User: The target is a BrnT family toxin from an unclassified Martelella.

Target sequence: MKFEWDRAKSQRNQEKHGISFEDACRIFEGPVLTKRDDRFDYGEARFTSIGSIENLLIIVVVHTDRNGRTRLISARRANRRERALFNDAIKRKT

Starting minibinder: SKEREALFDEDDELWAEFTQLVDEAFGLGLGDAKLDAAFAKMRKPKTPEELREQVEEMKRMVAEERAAQ

In silico complex, binder last:
Amino acid sequence: MKFEWDRAKSQRNQEKHGISFEDACRIFEGPVLTKRDDRFDYGEARFTSIGSIENLLIIVVVHTDRNGRTRLISARRANRRERALFNDAIKRKT
Amino acid sequence: SKEREALFDEDDELWAEFTQLVDEAFGLGLGDAKLDAAFAKMRKPKTPEELREQVEEMKRMVAEERAAQ
């Protein structure tokens, strides 16, 4: 899986949410819960993925596909409800 | 494009704020029925302005609960 992102956005995301895109992309090394993000008309397909960084922090990553690359758009900590959804989904897949 | 992507940066931050406010409300012990009723009225914002209004409504609910404790 190949990733891309705006370096300045990764820096701002780390300042605001404590999560760099360098760290956020690591959720894709393990199980993820991915859904299409259709909250608005973004003009392109966007997705949200819930995953864990080293089994310590569960985060939500917004991403889109760019010609075989996964572009990271934003990353934040999952809330209580999102963590429950992730944990339940993982139990069902294994 | 980067320009189109940037159009939604504020919306992404509003969603982050909303999800944090939901956690804060649960931590304060708002009843599940009250929160579920509020979420039913708030679901499916169609515009950034509707999302901002929902964030402000959550802020009011959290503030009222905090003041009651």

Reply: All structures and binding changes here are computed predictions, not lab measurements.

User: In the binder's first helix, D11 rests against target F40 and W15 against target R39. Predict the consequence of D11M plus W15Y for target engagement.

Reply: Probably stronger engagement, so this becomes the template. M11 has no stable contact, Y15 lies against target R76, and binder L7 reaches target F40, while binder R4 and E5 lose polar contacts. Removing a charge beside an aromatic ring may help, but this round cannot separate the edits.

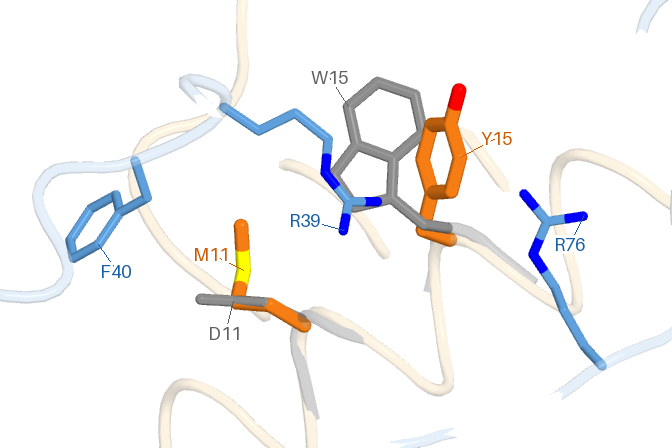
D11M and W15Y with target R39, F40 and R76, showing old side chains in gray, new ones in orange and target residues in blue. The close-ups each come from a single predicted structure, whose polar contacts are dashed; only those that persist from model to model count as bonds in the text.

User: Binder F8, in the same helix, nestles against target F40 and Y42. What happens to binding if we go with F8E?

Reply: Predicted binding gets much weaker, and the template stays. No reliable bound arrangement emerges. A charged glutamate is probably a poor partner for those aromatic loop residues.

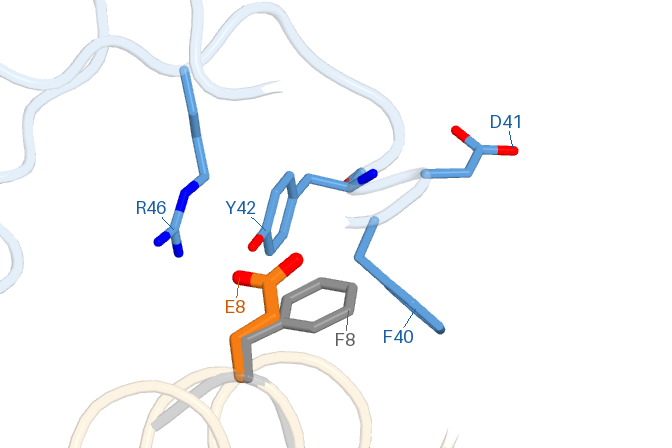
F8E overlaid on the template's pose, with target F40, Y42 and R46.

User: Binder F8 touches target F40 and Y42, while Q20, farther along its helix, has no regular partner. Is F8W with Q20E good or bad news?

Reply: Bad news: predicted binding suffers greatly, so neither is kept. W8 retains both aromatic partners, E20 grazes target H17, and binder D23 leaves target R80. The larger ring, the added charge or both could be responsible.

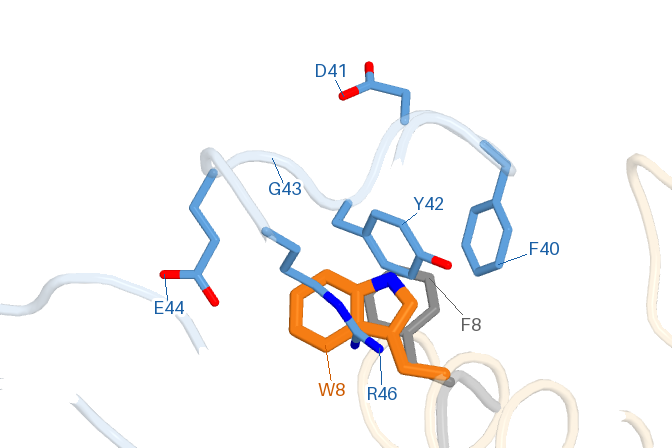
F8W with target F40, Y42, E44 and R46.

User: Binder A16, in the first helix, touches target R76. Binder loop residue K44 hydrogen-bonds to the target's D38 backbone and leans on its R39. Predict the consequence of A16D plus K44N.

Reply: Probably far weaker engagement, so both are dropped. The binder cannot be placed with confidence. Aspartate may crowd a tight spot, and asparagine may be too short to replace lysine, but neither effect is isolated.

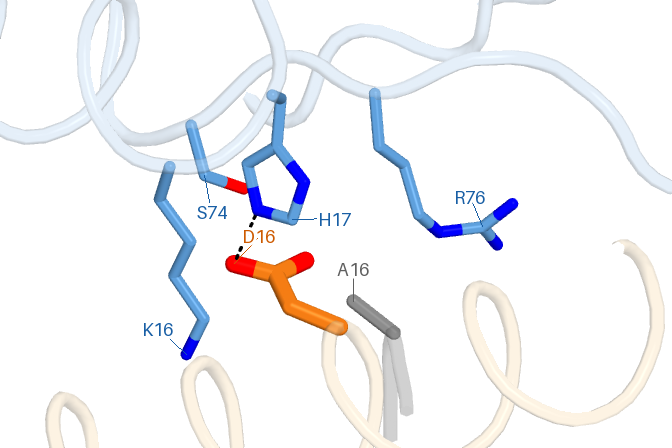
A16D with target K16, H17, S74 and R76.

User: What happens if that same alanine, against target R76, takes the edit A16P?

Reply: Binding is expected to weaken sharply, and alanine stays. There is no trustworthy pose to inspect. Proline lacks the backbone NH that a helix needs, so it plausibly distorts the main binding helix.

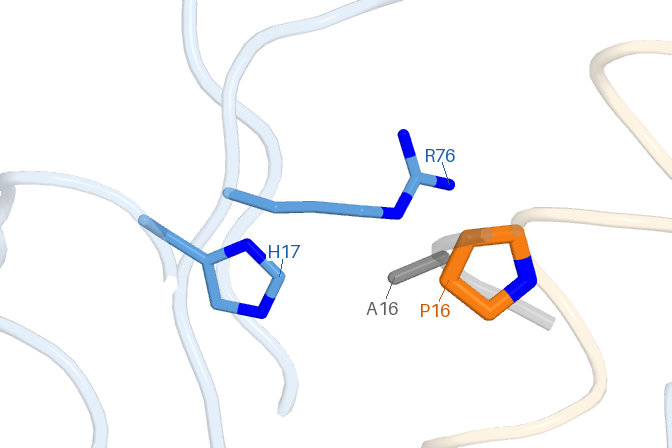
A16P with target H17 and R76.

User: Binder R4, early in the first helix, hydrogen-bonds to the target's D41 backbone. Binder D36, in the second, forms a salt bridge with target R81. Is R4H with D36M good or bad news?

Reply: Bad news: modelled binding falls steeply, and the template stands. No dependable complex is predicted. Histidine lacks arginine's reach and methionine lacks aspartate's charge, so either could contribute.

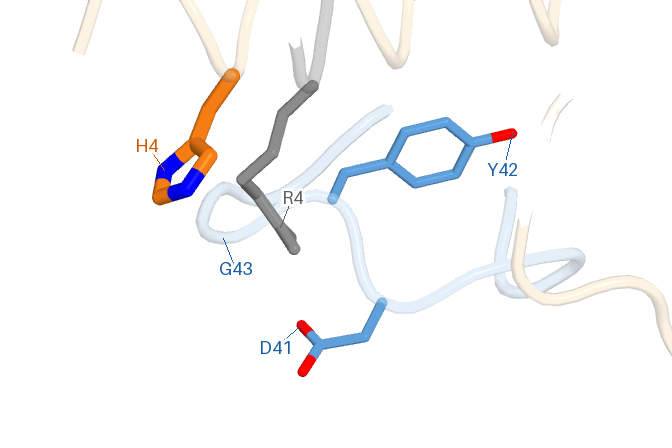
R4H with target D41, Y42 and G43.

User: Binder L30, in the second helix, makes no lasting target contact. Predict the consequence of L30A.

Reply: Probably much stronger engagement, making this the new template. A30 has no lasting contact either, but the pose shifts. Binder R4 regains a hydrogen bond to the target's Y42 backbone, and binder E5 regains target K9 and I73. Some contacts go, including the salt bridge from binder D12 to target R46. The benefit seems indirect, perhaps because a smaller side chain lets the helices settle differently.

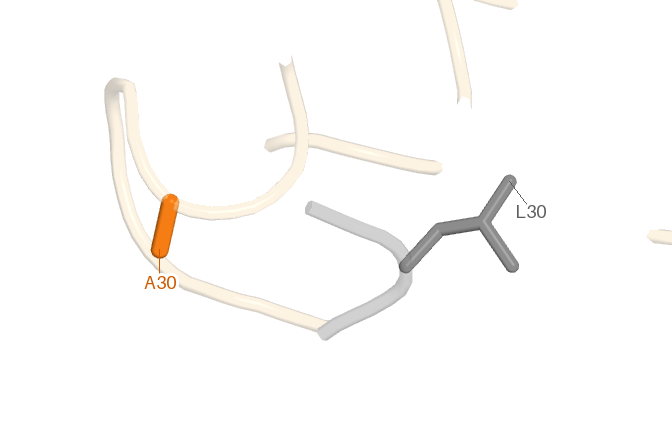
L30A with the old binder overlaid on the new pose and no target residue near enough to draw.

User: Binder E13, in the first helix, pairs with target K16 and hydrogen-bonds to target H17. Binder L35, in the second, brushes target R81. What happens with E13D plus L35V?

Reply: Predicted binding gets much weaker, so neither carries forward. D13 keeps the salt bridge but loses target H17, and V35 has no steady partner. Aspartate may be too short to serve both target residues, though the valine could also matter.

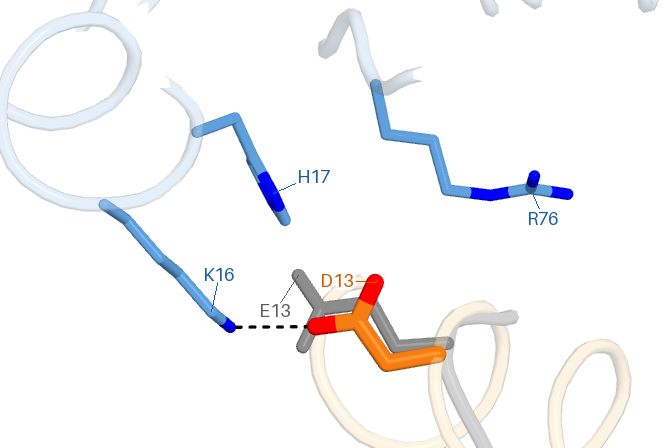
E13D with target K16, H17 and R76.

User: Binder Y15 now lies against target R39 and F40. Is the reversal, Y15W, good or bad news?

Reply: Neutral news: predicted binding is roughly unchanged, and the template keeps Y15. W15 only skims target R39, but binder F39 and M42 pick up target R39 and F40 respectively, perhaps compensating. This hints that D11M mattered more in the first round, although the template has since changed.

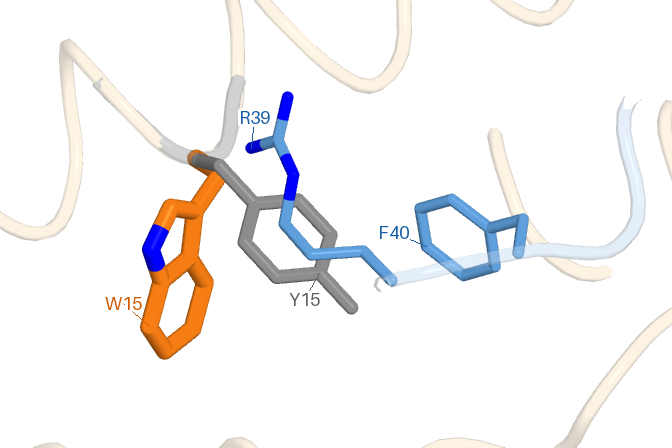
Y15W with target R39 and F40.

User: Binder E5, in the first helix, makes a salt bridge with target K9 and touches target I73. Predict the consequence of E5M.

Reply: Probably far weaker engagement, so E5 stays. M5 loses those partners and makes only glancing contact with target E44 and R46. A neutral side chain cannot pair with lysine's charge, which likely explains the drop.

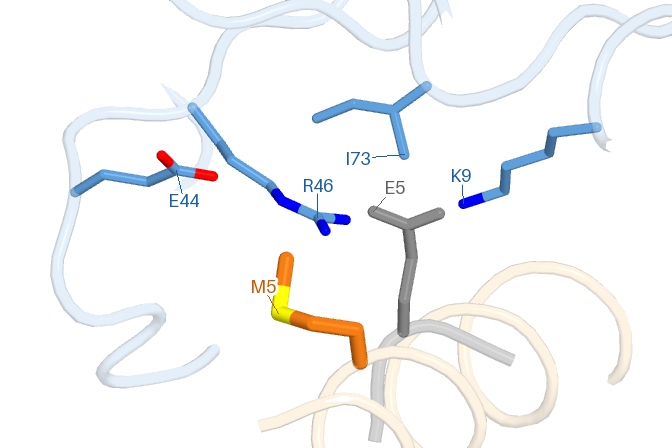
E5M with target K9, E44, R46 and I73.

User: P45, in a binder loop, sits against target F40. What happens if we go with P45W?

Reply: Computed binding gets much weaker, and proline is retained. W45 meets target D41 instead, while binder R4 loses the target's Y42 backbone and binder E5 loses target I73. The bulky ring may nudge the binder out of place, despite new contacts with target R81.

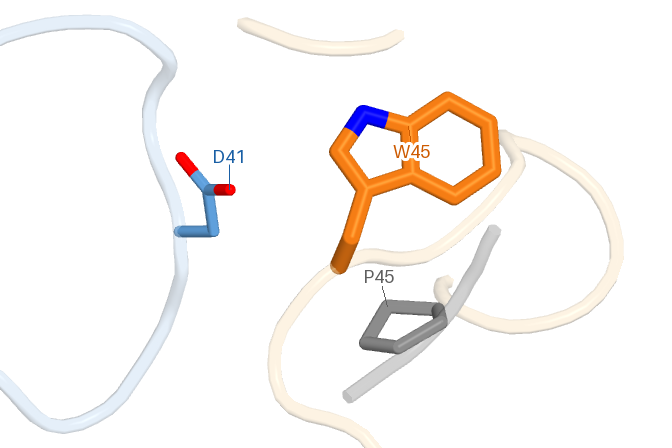
P45W with target D41, the old binder overlaid on the new pose.

User: In this template, binder M11 touches target F40. Is M11L good or bad news?

Reply: Bad news: predicted binding suffers heavily, so M11 remains. L11 still touches target F40, and the contacts do not explain the loss. Methionine's flexible, unbranched chain may simply fit better.

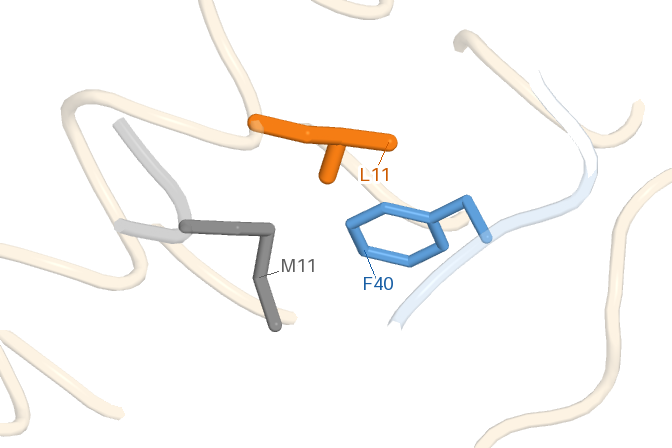
M11L with target F40.

User: Binder R4 now hydrogen-bonds to the backbone of target D41 and Y42. Predict the consequence of R4W.

Reply: Probably much weaker engagement, and the edit is discarded. W4 finds no stable partner. A rigid ring presumably cannot reach the backbone carbonyls as arginine's long, flexible side chain does.

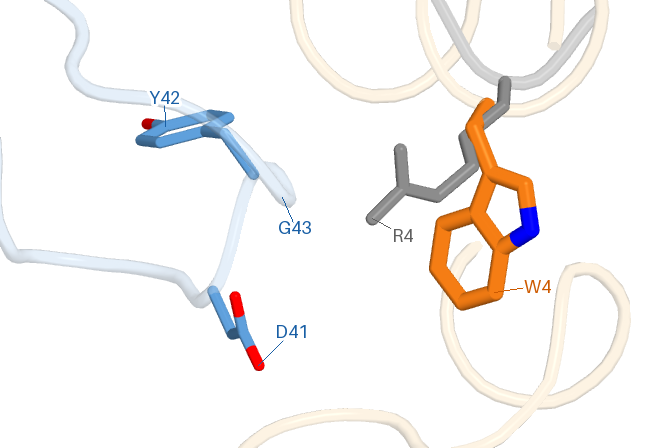
R4W with target D41, Y42 and G43.

User: Binder F8 still lies against target F40 and Y42. What happens with F8L?

Reply: Predicted binding weakens greatly, so F8 stays. L8 keeps both partners, but binder Y15 slips off target F40. Taken with the glutamate and, less cleanly, the tryptophan, this suggests that phenylalanine's shape matters as well as its hydrophobicity.

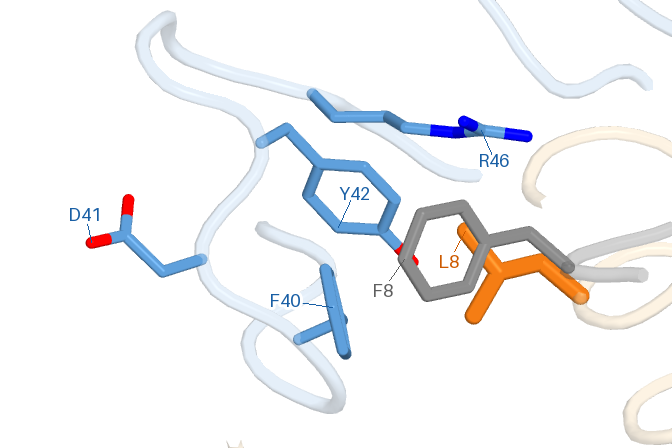
F8L with target F40, Y42 and R46.

User: Binder Q20 now touches target N79 and hydrogen-bonds to the target's R80 backbone. Is Q20Y good or bad news?

Reply: Bad news: expected binding drops a long way, and Q20 is kept. Y20 only brushes target N79, R80 and R81, while distant binder E5 loses target K9 and I73. Trading a slim hydrogen-bonding amide for a ring may displace the whole helix.

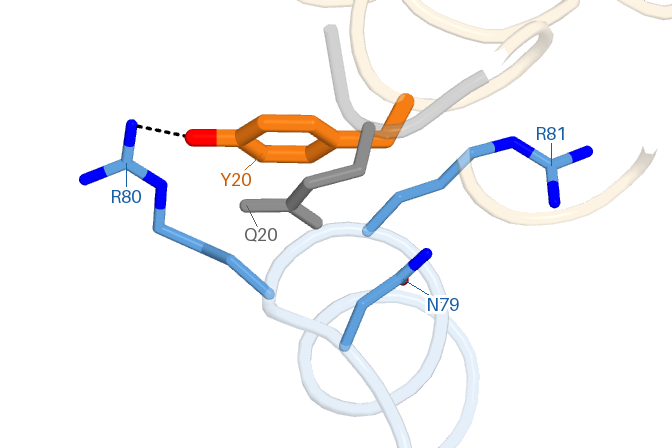
Q20Y with target N79, R80 and R81.

User: Back to binder R4, which holds the backbone of target D41 and Y42. Predict the consequence of R4F.

Reply: Probably far weaker engagement, leaving the template unchanged. F4 makes no persistent contact, and its side chain cannot donate hydrogen bonds. As with tryptophan, losing the grip on that target loop is the likely cause.

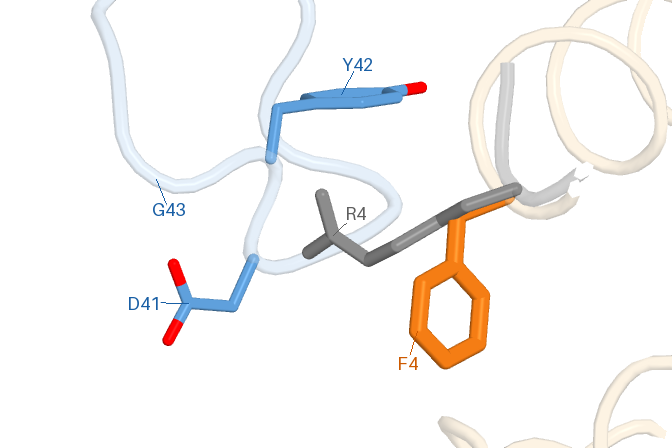
R4F with target D41, Y42 and G43.

User: Binder D23, late in the first helix, has a backbone hydrogen bond with target R80 and a salt bridge with target R81. What happens with D23Y?

Reply: Modelled binding gets much weaker, so D23 remains. Y23 rests against target N79 and R81 without those polar links, and binder D12 loses its salt bridge to target R76. Packing apparently cannot replace a negative charge beside these arginines.

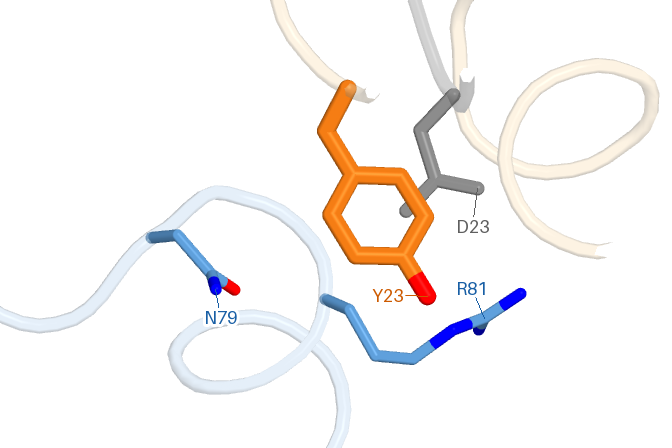
D23Y with target N79 and R81.

User: Binder D12, midway along the first helix, forms salt bridges with target R39 and R76. Is D12F good or bad news?

Reply: Bad news: predicted binding suffers badly, and D12 stays. F12 contacts target R39, V60, V62 and R76, but the salt bridges vanish and binder E5 loses target I73. The new hydrophobic contact probably fails to repay the lost charge pairing.

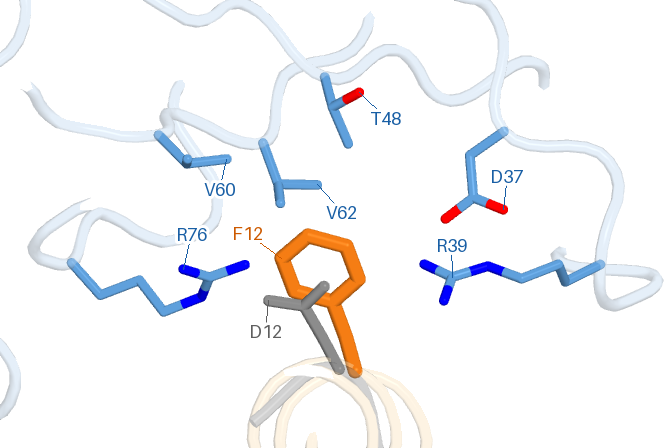
D12F with target R39, V60, V62 and R76.

User: Which design comes out best overall?

Reply: The template carrying D11M, W15Y and L30A. It is predicted to bind far better than the start, and its interface is modelled with confidence.

Final sequence: SKEREALFDEMDELYAEFTQLVDEAFGLGAGDAKLDAAFAKMRKPKTPEELREQVEEMKRMVAEERAAQ

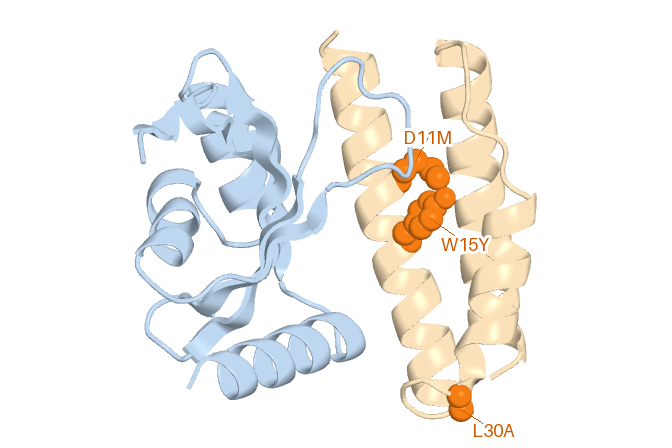
The final complex, with the target pale blue, the binder pale orange and side chains that differ from the start as orange spheres.

User: What does this target want from a binder?

Reply: The predictions favor an acidic helix laid along the target's basic residues. Binder E5 and D9 pair with target K9, binder D12 with target R39 and R76, binder E13 with target K16 and H17, and binder D23 and D32 with target R81.

They also favor closely fitted hydrophobic groups around target F40: binder F8, which also meets target Y42, along with binder M11, P45 and either tyrosine or tryptophan at position 15. Long polar side chains, binder R4 and Q20, fasten the helix to the backbone of target loops. Away from the interface, alanine is preferred to leucine at binder position 30.

The predictions argue against proline at binder position 16, aromatic replacements at 4, 12, 20, 23 and 45, removing the charge at 5 and adding one at 8. Even leucine at binder position 8 or 11 is disfavored, although it keeps the same target partners.